A methionine juts from a helix of the target, a HAD hydrolase family protein from Acidobacteriota, beside a strand whose backbone is open for pairing. The starting design, an 83-residue minibinder, lays its fourth strand along that edge, with its loops and a helix reaching the surface on either side. Nothing here is measured in a laboratory: every structure and outcome is a computed prediction.

The target sequence is: MEIQDGLIETAANIKLLALDCDGVLTDGRLYLGRNGEELKVFHVHDGYGIVKWKNAGLLSAVITARESPMVSSRAEELGIDHVVQNAKDKASELLNICRVEGIDASECAYVGDDNADLAAFEVAGLPIAVANAVPEVLAAASLVTSKSGGAGAVREVVEALLASRN

The starting binder sequence is: SIEFEVDGYKVEVDLEVEEPPDPDDNFVLFDVTIRIYDEDDELVDELDFEAMINLGPKSALDDESVENVLKRAFETIVRHHLN

This is the structural model for those sequences.
Amino acid sequence: MEIQDGLIETAANIKLLALDCDGVLTDGRLYLGRNGEELKVFHVHDGYGIVKWKNAGLLSAVITARESPMVSSRAEELGIDHVVQNAKDKASELLNICRVEGIDASECAYVGDDNADLAAFEVAGLPIAVANAVPEVLAAASLVTSKSGGAGAVREVVEALLASRN
Amino acid sequence: SIEFEVDGYKVEVDLEVEEPPDPDDNFVLFDVTIRIYDEDDELVDELDFEAMINLGPKSALDDESVENVLKRAFETIVRHHLN
């Protein structure tokens, strides 16, 4: 992901990386059975990316419209700072995280793939779409990854944002 | 390791169990490497990922082979990859 000159300062000031889960951390497939969710598949490069972001002293969040104990467990493993599930309004949830952390929404990157993410795109300083995002999300994003959700897109975002700070 | 065939491809799966943070959870986190070979035993693809897989209640693990549950999950993942 190449950050154009007009966005370099915004990218360099990002303090919070906010992520959807399904379609961003995963490829968007849901594996559901009689007894609930059966599996989720994550990419190892995205896991390393999130840890690298945390080790740089920066904040991360997951904001998802669904509820899954697998999301909580993954977030705990990676040290994700905020986990919001059953989000009915992703913009309000992002703004609430900003208030708790004492940061401005202009200091947030939000990575999304589907129409529920558009509300968060309107308030985030840096709305980012994954390559597999729906057309409306691709059109509304300031940046688009070359990799798809669940296939290294989050690692790609982390590397680009960290590179912009140097 | 787990082995199976999908659409004429030979598949080998290496798993490393990572300990879940809550032992009451019905799912287990695995580091997964899948190697896919063609009919001439040539490596045609390699997939590396982490999967959380619901194995069911720990009291029920003896009721169904854990290997069969894992094989079904990975067959599904590989079919999606090949299509």
């Amino acid at each position: 992901m190449e950050i154009q000159d007009g966005l370099i300062e915004t990218a360099a000031n990002i303090k919070l990386l906010a992520l959807d889960c399904d379609g961003v951390l995963t490829d968007g497939r849901l594996y559901l059975g009689r007894n609930g969710e059966e599996l989720k598949v994550f990419h190892v490069h995205d896991g390393y990316g999130i840890v690298k972001w945390k080790n740089a002293g920066l904040l991360s969040a997951v904001i998802t419209a669904r509820e899954s104990p697998m999301v909580s467990s993954r977030a705990e493993e990676l040290g994700i700072d905020h986990v919001v599930q059953n989000a009915k309004d992703k913009a309000s949830e992002l703004l609430n995280i900003c208030r708790v952390e004492g940061i401005d929404a202009s200091e947030c990157a939000y990575v999304g793939d589907d129409n529920a993410d558009l509300a968060a795109f309107e308030v985030a300083g840096l709305p980012i779409a994954v390559a597999n995002a729906v057309p409306e999300v691709l059109a509304a994003a300031s940046l688009v990854t070359s990799k798809s959700g669940g296939a290294g897109a989050v690692r790609e975002v982390v590397e680009a944002l960290l590179a912009s700070r140097n | 390791s787990i082995e199976f065939e999908v659409d004429g491809y030979k598949v080998e799966v290496d798993l490393e169990v990572e300990e879940p943070p809550d032992p009451d959870d019905n799912f287990v986190l695995f580091d997964v490497t899948i190697r896919i070979y063609d009919e001439d035993d040539e490596l045609v693809d390699e997939l590396d990922f982490e999967a959380m897989i619901n194995l069911g209640p720990k009291s029920a693990l003896d009721d169904e082979s854990v290997e069969n549950v894992l094989k079904r999950a990975f067959e599904t993942i590989v079919r999606h990859h090949l299509n």

Each step makes one or more substitutions in the template, meaning the best binder design so far.

How would affinity compare in a binder with tryptophan in place of Phe27 and isoleucine in place of Met52? It is predicted to be lower. The binder's Phe27, in a loop, rests against target Pro69, Met70 and Ser73. Its Met52, on the fourth strand, pairs backbones with target Lys40 and touches Phe42, Met70, Ser73 and Arg74. The variant cannot be placed reliably, and neither substitution can be blamed alone.

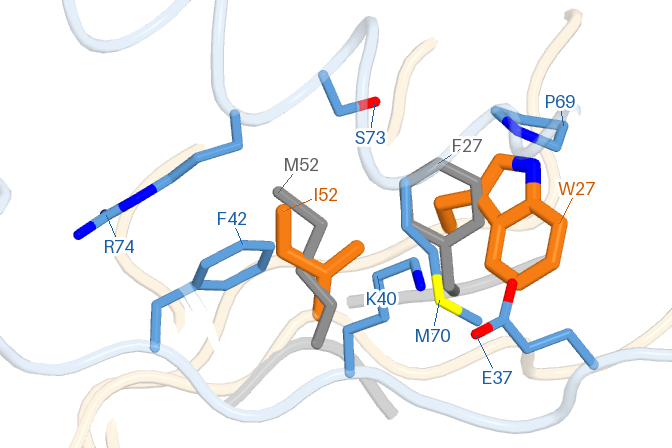
Tryptophan in place of Phe27 and isoleucine in place of Met52, with old side chains gray, new ones orange, and target residues including Phe42 and Met70 blue. In every panel, a dashed line is a polar contact in that particular model; the discussion ignores those that don't recur across predictions.

What is expected from histidine in place of Phe27? Binding is likely impaired. Histidine is smaller and more polar, so it may cover target Pro69 and Met70 less well, though no dependable structure confirms this.

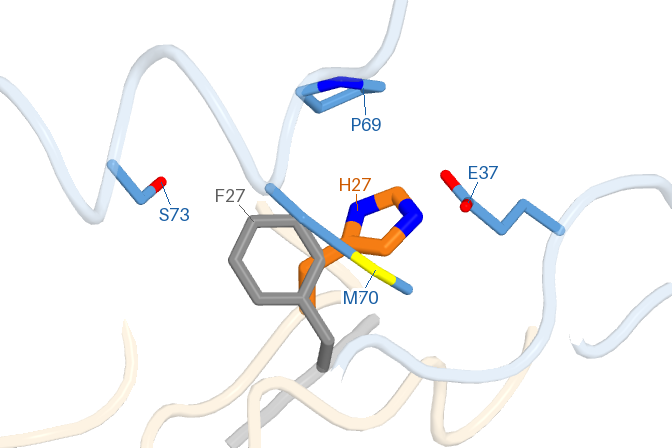
Histidine in place of Phe27, near target Pro69, Met70 and Ser73.

Is binding diminished with tyrosine in place of Phe27? Yes, the prediction is that it weakens. Tyrosine adds only a hydroxyl, which suggests that the patch around target Met70 tolerates little extra length or polarity. The new ring's contacts are uncertain.

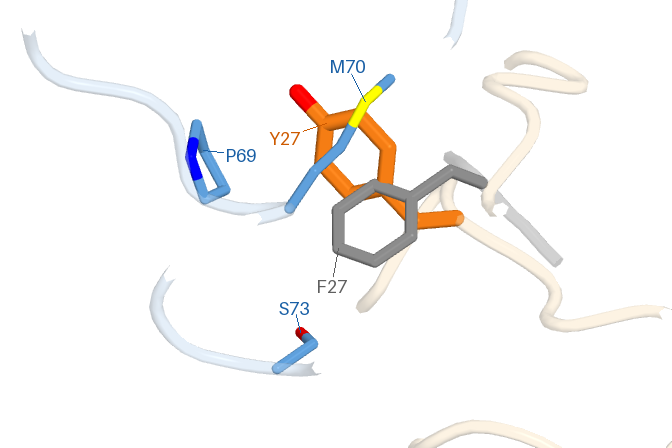
Tyrosine in place of Phe27, beside target Pro69, Met70 and Ser73.

Is leucine in place of Ala73 harmful or helpful? Neither, by the prediction, and the template stands. This binder helix position goes from grazing target Leu39 to leaning on target Glu38. Binder Ile53 gains contact with Leu39 and binder Arg72 forms a salt bridge with Glu38, but binder Ile77 loses target Val41, so gains and losses may cancel.

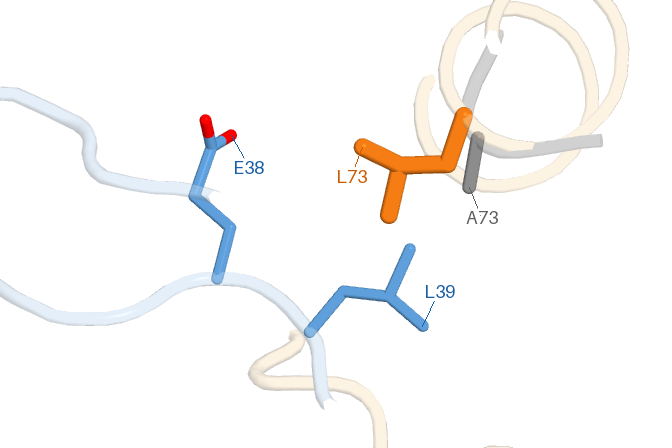
Leucine in place of Ala73, with target Glu38 and Leu39.

Is methionine in place of Phe27 an upgrade? No, it is a predicted downgrade, with no trustworthy binding position. Methionine is nonpolar but flexible, so the contact with target Pro69, Met70 and Ser73 may need a flat, rigid ring as well as a greasy surface.

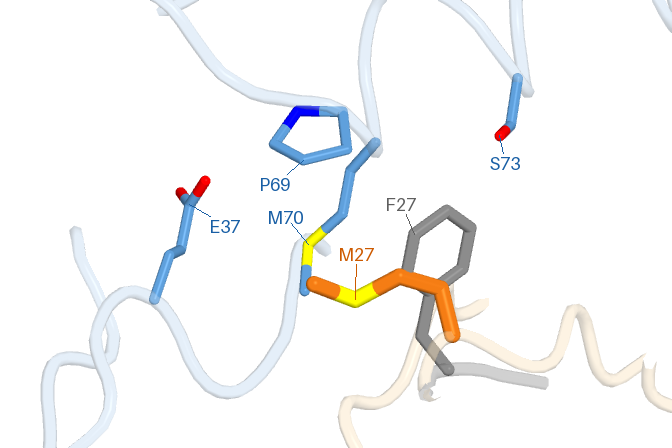
Methionine in place of Phe27, near target Pro69, Met70 and Ser73.

Imagine tyrosine in place of Asn54: how would affinity compare? The computed affinity is lower. In the template, this loop asparagine hydrogen bonds to the backbone of target Glu37, and both pairs backbones with and lies against target Glu38. A bulky ring probably cannot reproduce that close polar fit, although the variant's placement is unresolved.

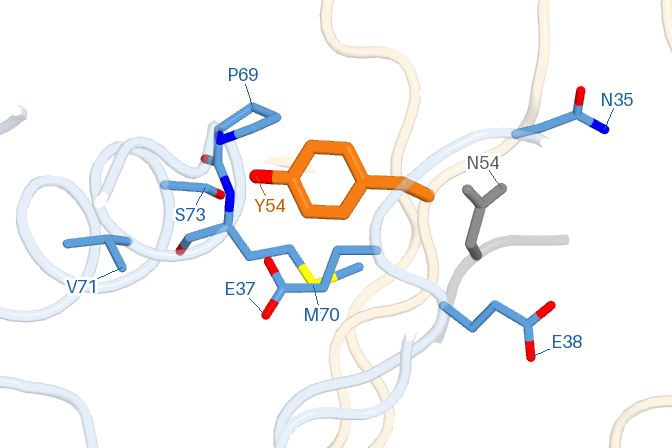
Tyrosine in place of Asn54, overlaid on the template's pose near target Glu37, Glu38 and Met70.

What should follow from glycine in place of Phe27 together with isoleucine in place of Phe49? Binding is expected to be severely impaired. Glycine removes the ring covering target Pro69 and Met70, while isoleucine replaces the fourth-strand ring that meets target Val41. No convincing complex emerges, and each substitution's share of the loss is unknown.

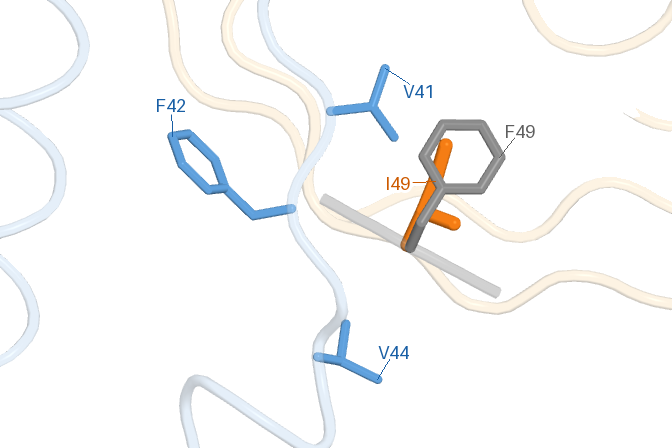
Isoleucine in place of Phe49, with target Val41, Phe42 and Val44.

Does phenylalanine in place of Ala51 diminish binding? Yes, predicted binding falls. The alanine, on the binder's pairing strand, only brushes target Lys40 and Val41. Light contact need not mean spare room, and a ring may crowd the paired strands, though there is no reliable structure to check.

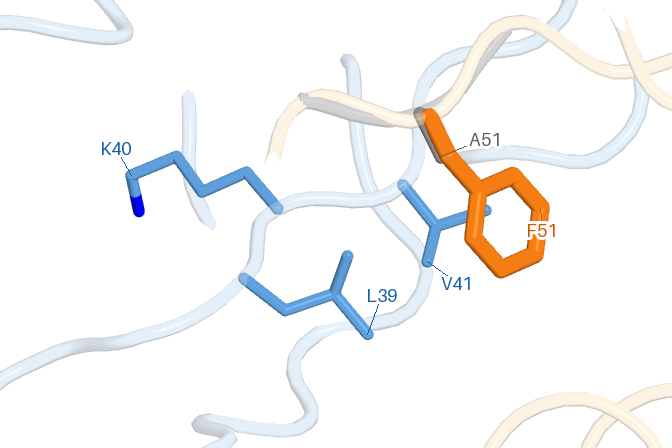
Phenylalanine in place of Ala51, beside target Leu39, Lys40 and Val41.

Does tryptophan in place of Asn54 help or harm? It is predicted to do great harm, leaving the binder without a clear placement. Like tyrosine, tryptophan seems poorly shaped to replace asparagine's hydrogen bond to the backbone of target Glu37.

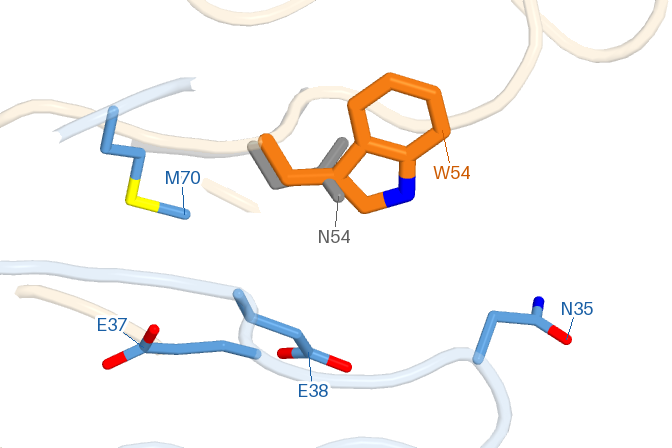
Tryptophan in place of Asn54, near target Asn35, Glu37 and Glu38.

Is glutamine in place of Asn54 an upgrade? No, it is computed to be a steep downgrade, and its contacts cannot be assigned. Glutamine keeps the amide but carries it one carbon farther out. All three replacements are larger than asparagine, suggesting that exact reach matters beside target Glu37 and Glu38.

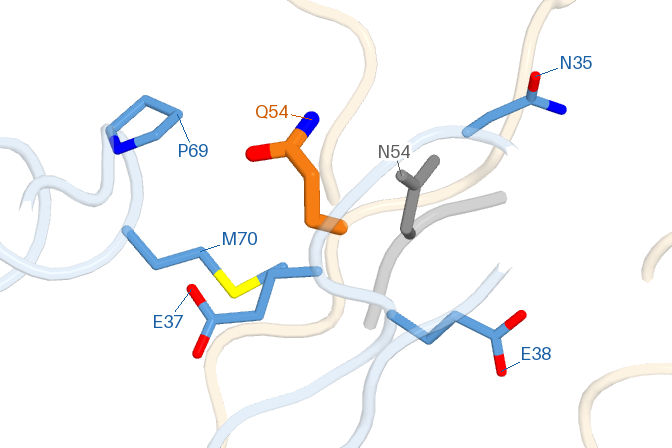
Glutamine in place of Asn54, overlaid on the template's pose near target Glu37 and Glu38.

How would a binder with glycine in place of Ile77 compare? Its predicted affinity is far lower, with no dependable complex. The isoleucine reaches from the binder's helix to target Val41. Glycine removes that nonpolar side chain and may also loosen the helix.

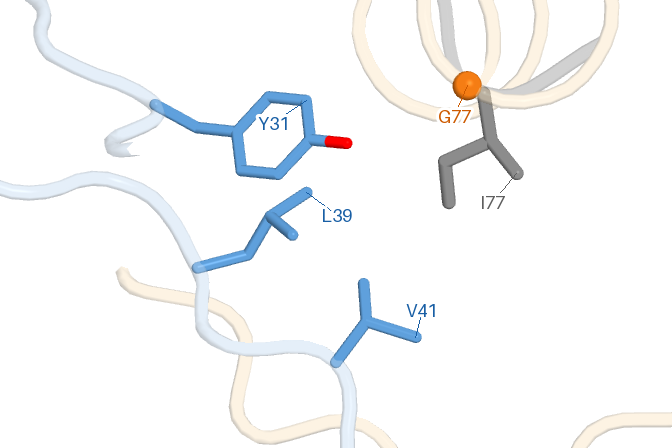
Glycine in place of Ile77, with target Tyr31, Leu39 and Val41.

What is the expected result of glutamine in place of Glu50? Binding is likely comparable, so the template keeps glutamate. Either residue on this strand pairs backbones with target Phe42 and touches Val44. Glutamine trades the salt bridge to target Arg74 for a hydrogen bond but removes a like charge near target Glu77, plausibly an even exchange.

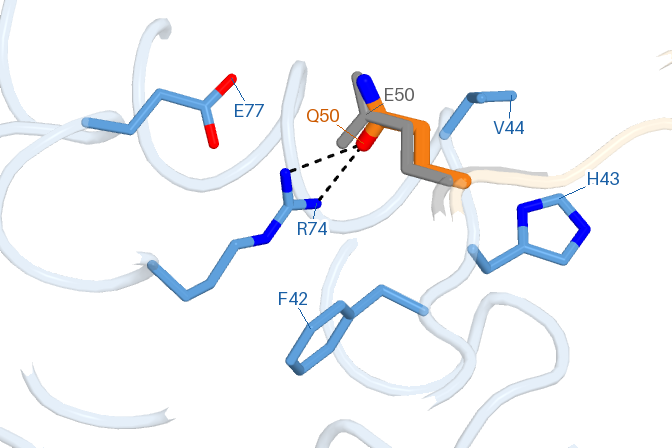
Glutamine in place of Glu50, near target Phe42, Val44, Arg74 and Glu77.

Is binding diminished with valine in place of Ile77? Probably, though the prediction leaves some doubt and gives no firm placement. Valine is one carbon smaller and may fall short of target Val41, in keeping with the larger loss for glycine.

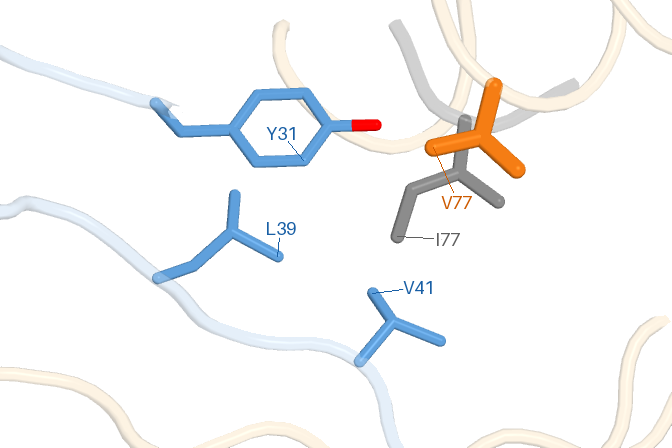
Valine in place of Ile77, overlaid on the template's pose near target Tyr31, Leu39 and Val41.

Is tyrosine in place of Asp48 harmful or helpful? It is predicted to help, and this variant becomes the template. The aspartate, on the fourth strand, hardly meets target His43 and Val44. Tyrosine lies against Val44 and gains a backbone hydrogen bond with it. A ring probably suits this nonpolar neighbor better than a charge, letting the strand pairing extend.

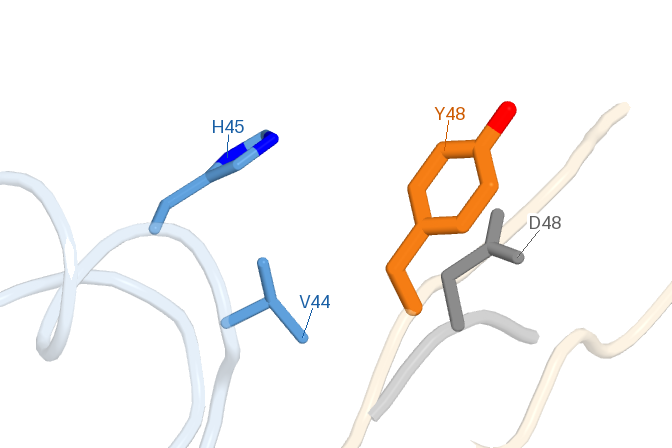
Tyrosine in place of Asp48, beside target Val44 and His45.

Is phenylalanine in place of Tyr48, with glycine in place of Ala51, an upgrade? Yes, a large predicted one, and both enter the template. Phenylalanine keeps tyrosine's contacts with target Val44, while position 51 goes from skimming target Leu39, Lys40 and Val41 to skimming Lys40 and Phe42. Binder Phe30 now meets target Leu39 and Val41, and binder Glu50 settles against target Arg74, though binder Asn54 no longer rests on target Glu38. Losing alanine's methyl may let the surfaces close up, but neither substitution is tested alone.

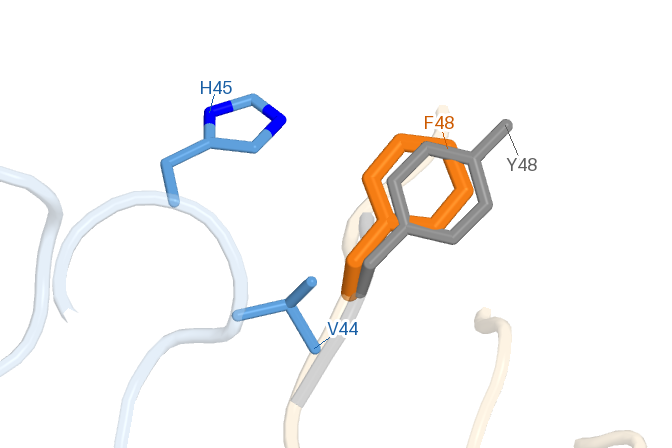
Phenylalanine in place of Tyr48, beside target Val44 and His45.

Picture this template with serine in place of Met52: how would affinity compare? It is modelled as far lower. The backbone bond to target Lys40 and contact with Met70 survive, but the short polar side chain loses target Phe42, Ser73 and Arg74. Strand pairing apparently cannot make up for leaving that space unfilled.

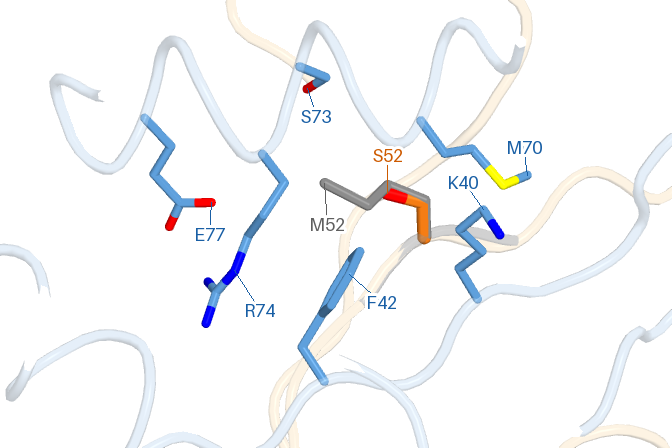
Serine in place of Met52, with target Phe42, Met70, Ser73 and Arg74.

What is expected from aspartate in place of Lys10 along with serine in place of Met52? Predicted binding is greatly impaired, and the template stays. Position 10, on the binder's second strand, makes no lasting target contact with either residue. Serine loses the same contacts as before, which probably accounts for the drop, even though binder Ile53 gains contact with target Leu39.

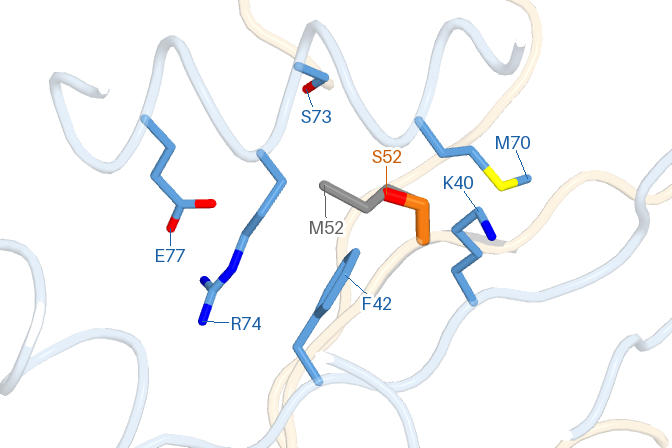
Serine in place of Met52, near target Lys40, Phe42, Met70 and Arg74.

The best design overall has phenylalanine in place of Asp48 and glycine in place of Ala51. It is predicted to bind far better than the start, with a confidently modelled interface.

Its sequence is: SIEFEVDGYKVEVDLEVEEPPDPDDNFVLFDVTIRIYDEDDELVDELFFEGMINLGPKSALDDESVENVLKRAFETIVRHHLN

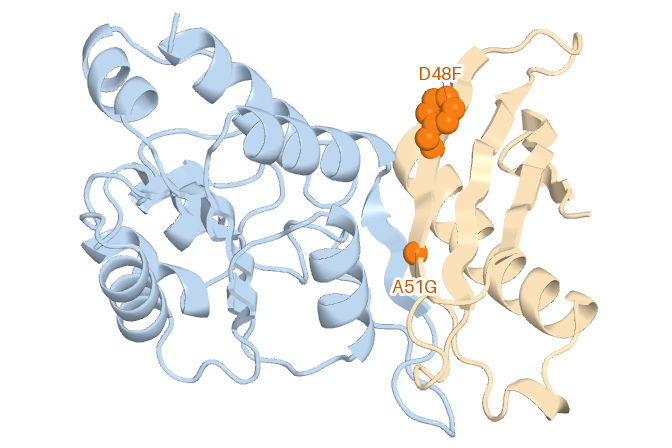
The whole final complex, with the target pale blue, the binder pale orange, and side chains that differ from the start as orange spheres.

For this target, the predictions favor a binder whose positions 48, 50, 52 and 54 pair backbones with target Val44, Phe42, Lys40 and Glu38. Along that stretch they prefer an aromatic ring at 48, best as phenylalanine combined with glycine at 51, a long nonpolar methionine at 52 and a compact asparagine at 54. Either glutamate or glutamine serves at 50, facing target Arg74. On the flanks, they favor binder Phe27 against target Pro69 and Met70, and binder Ile77 against target Val41, which binder Phe30, Phe49 and Phe74 also cover.

The predictions argue against exchanging the binder's Phe27 for polar rings or a flexible chain, adding bulk at 51 or 54, and shortening the side chain at 52 or 77.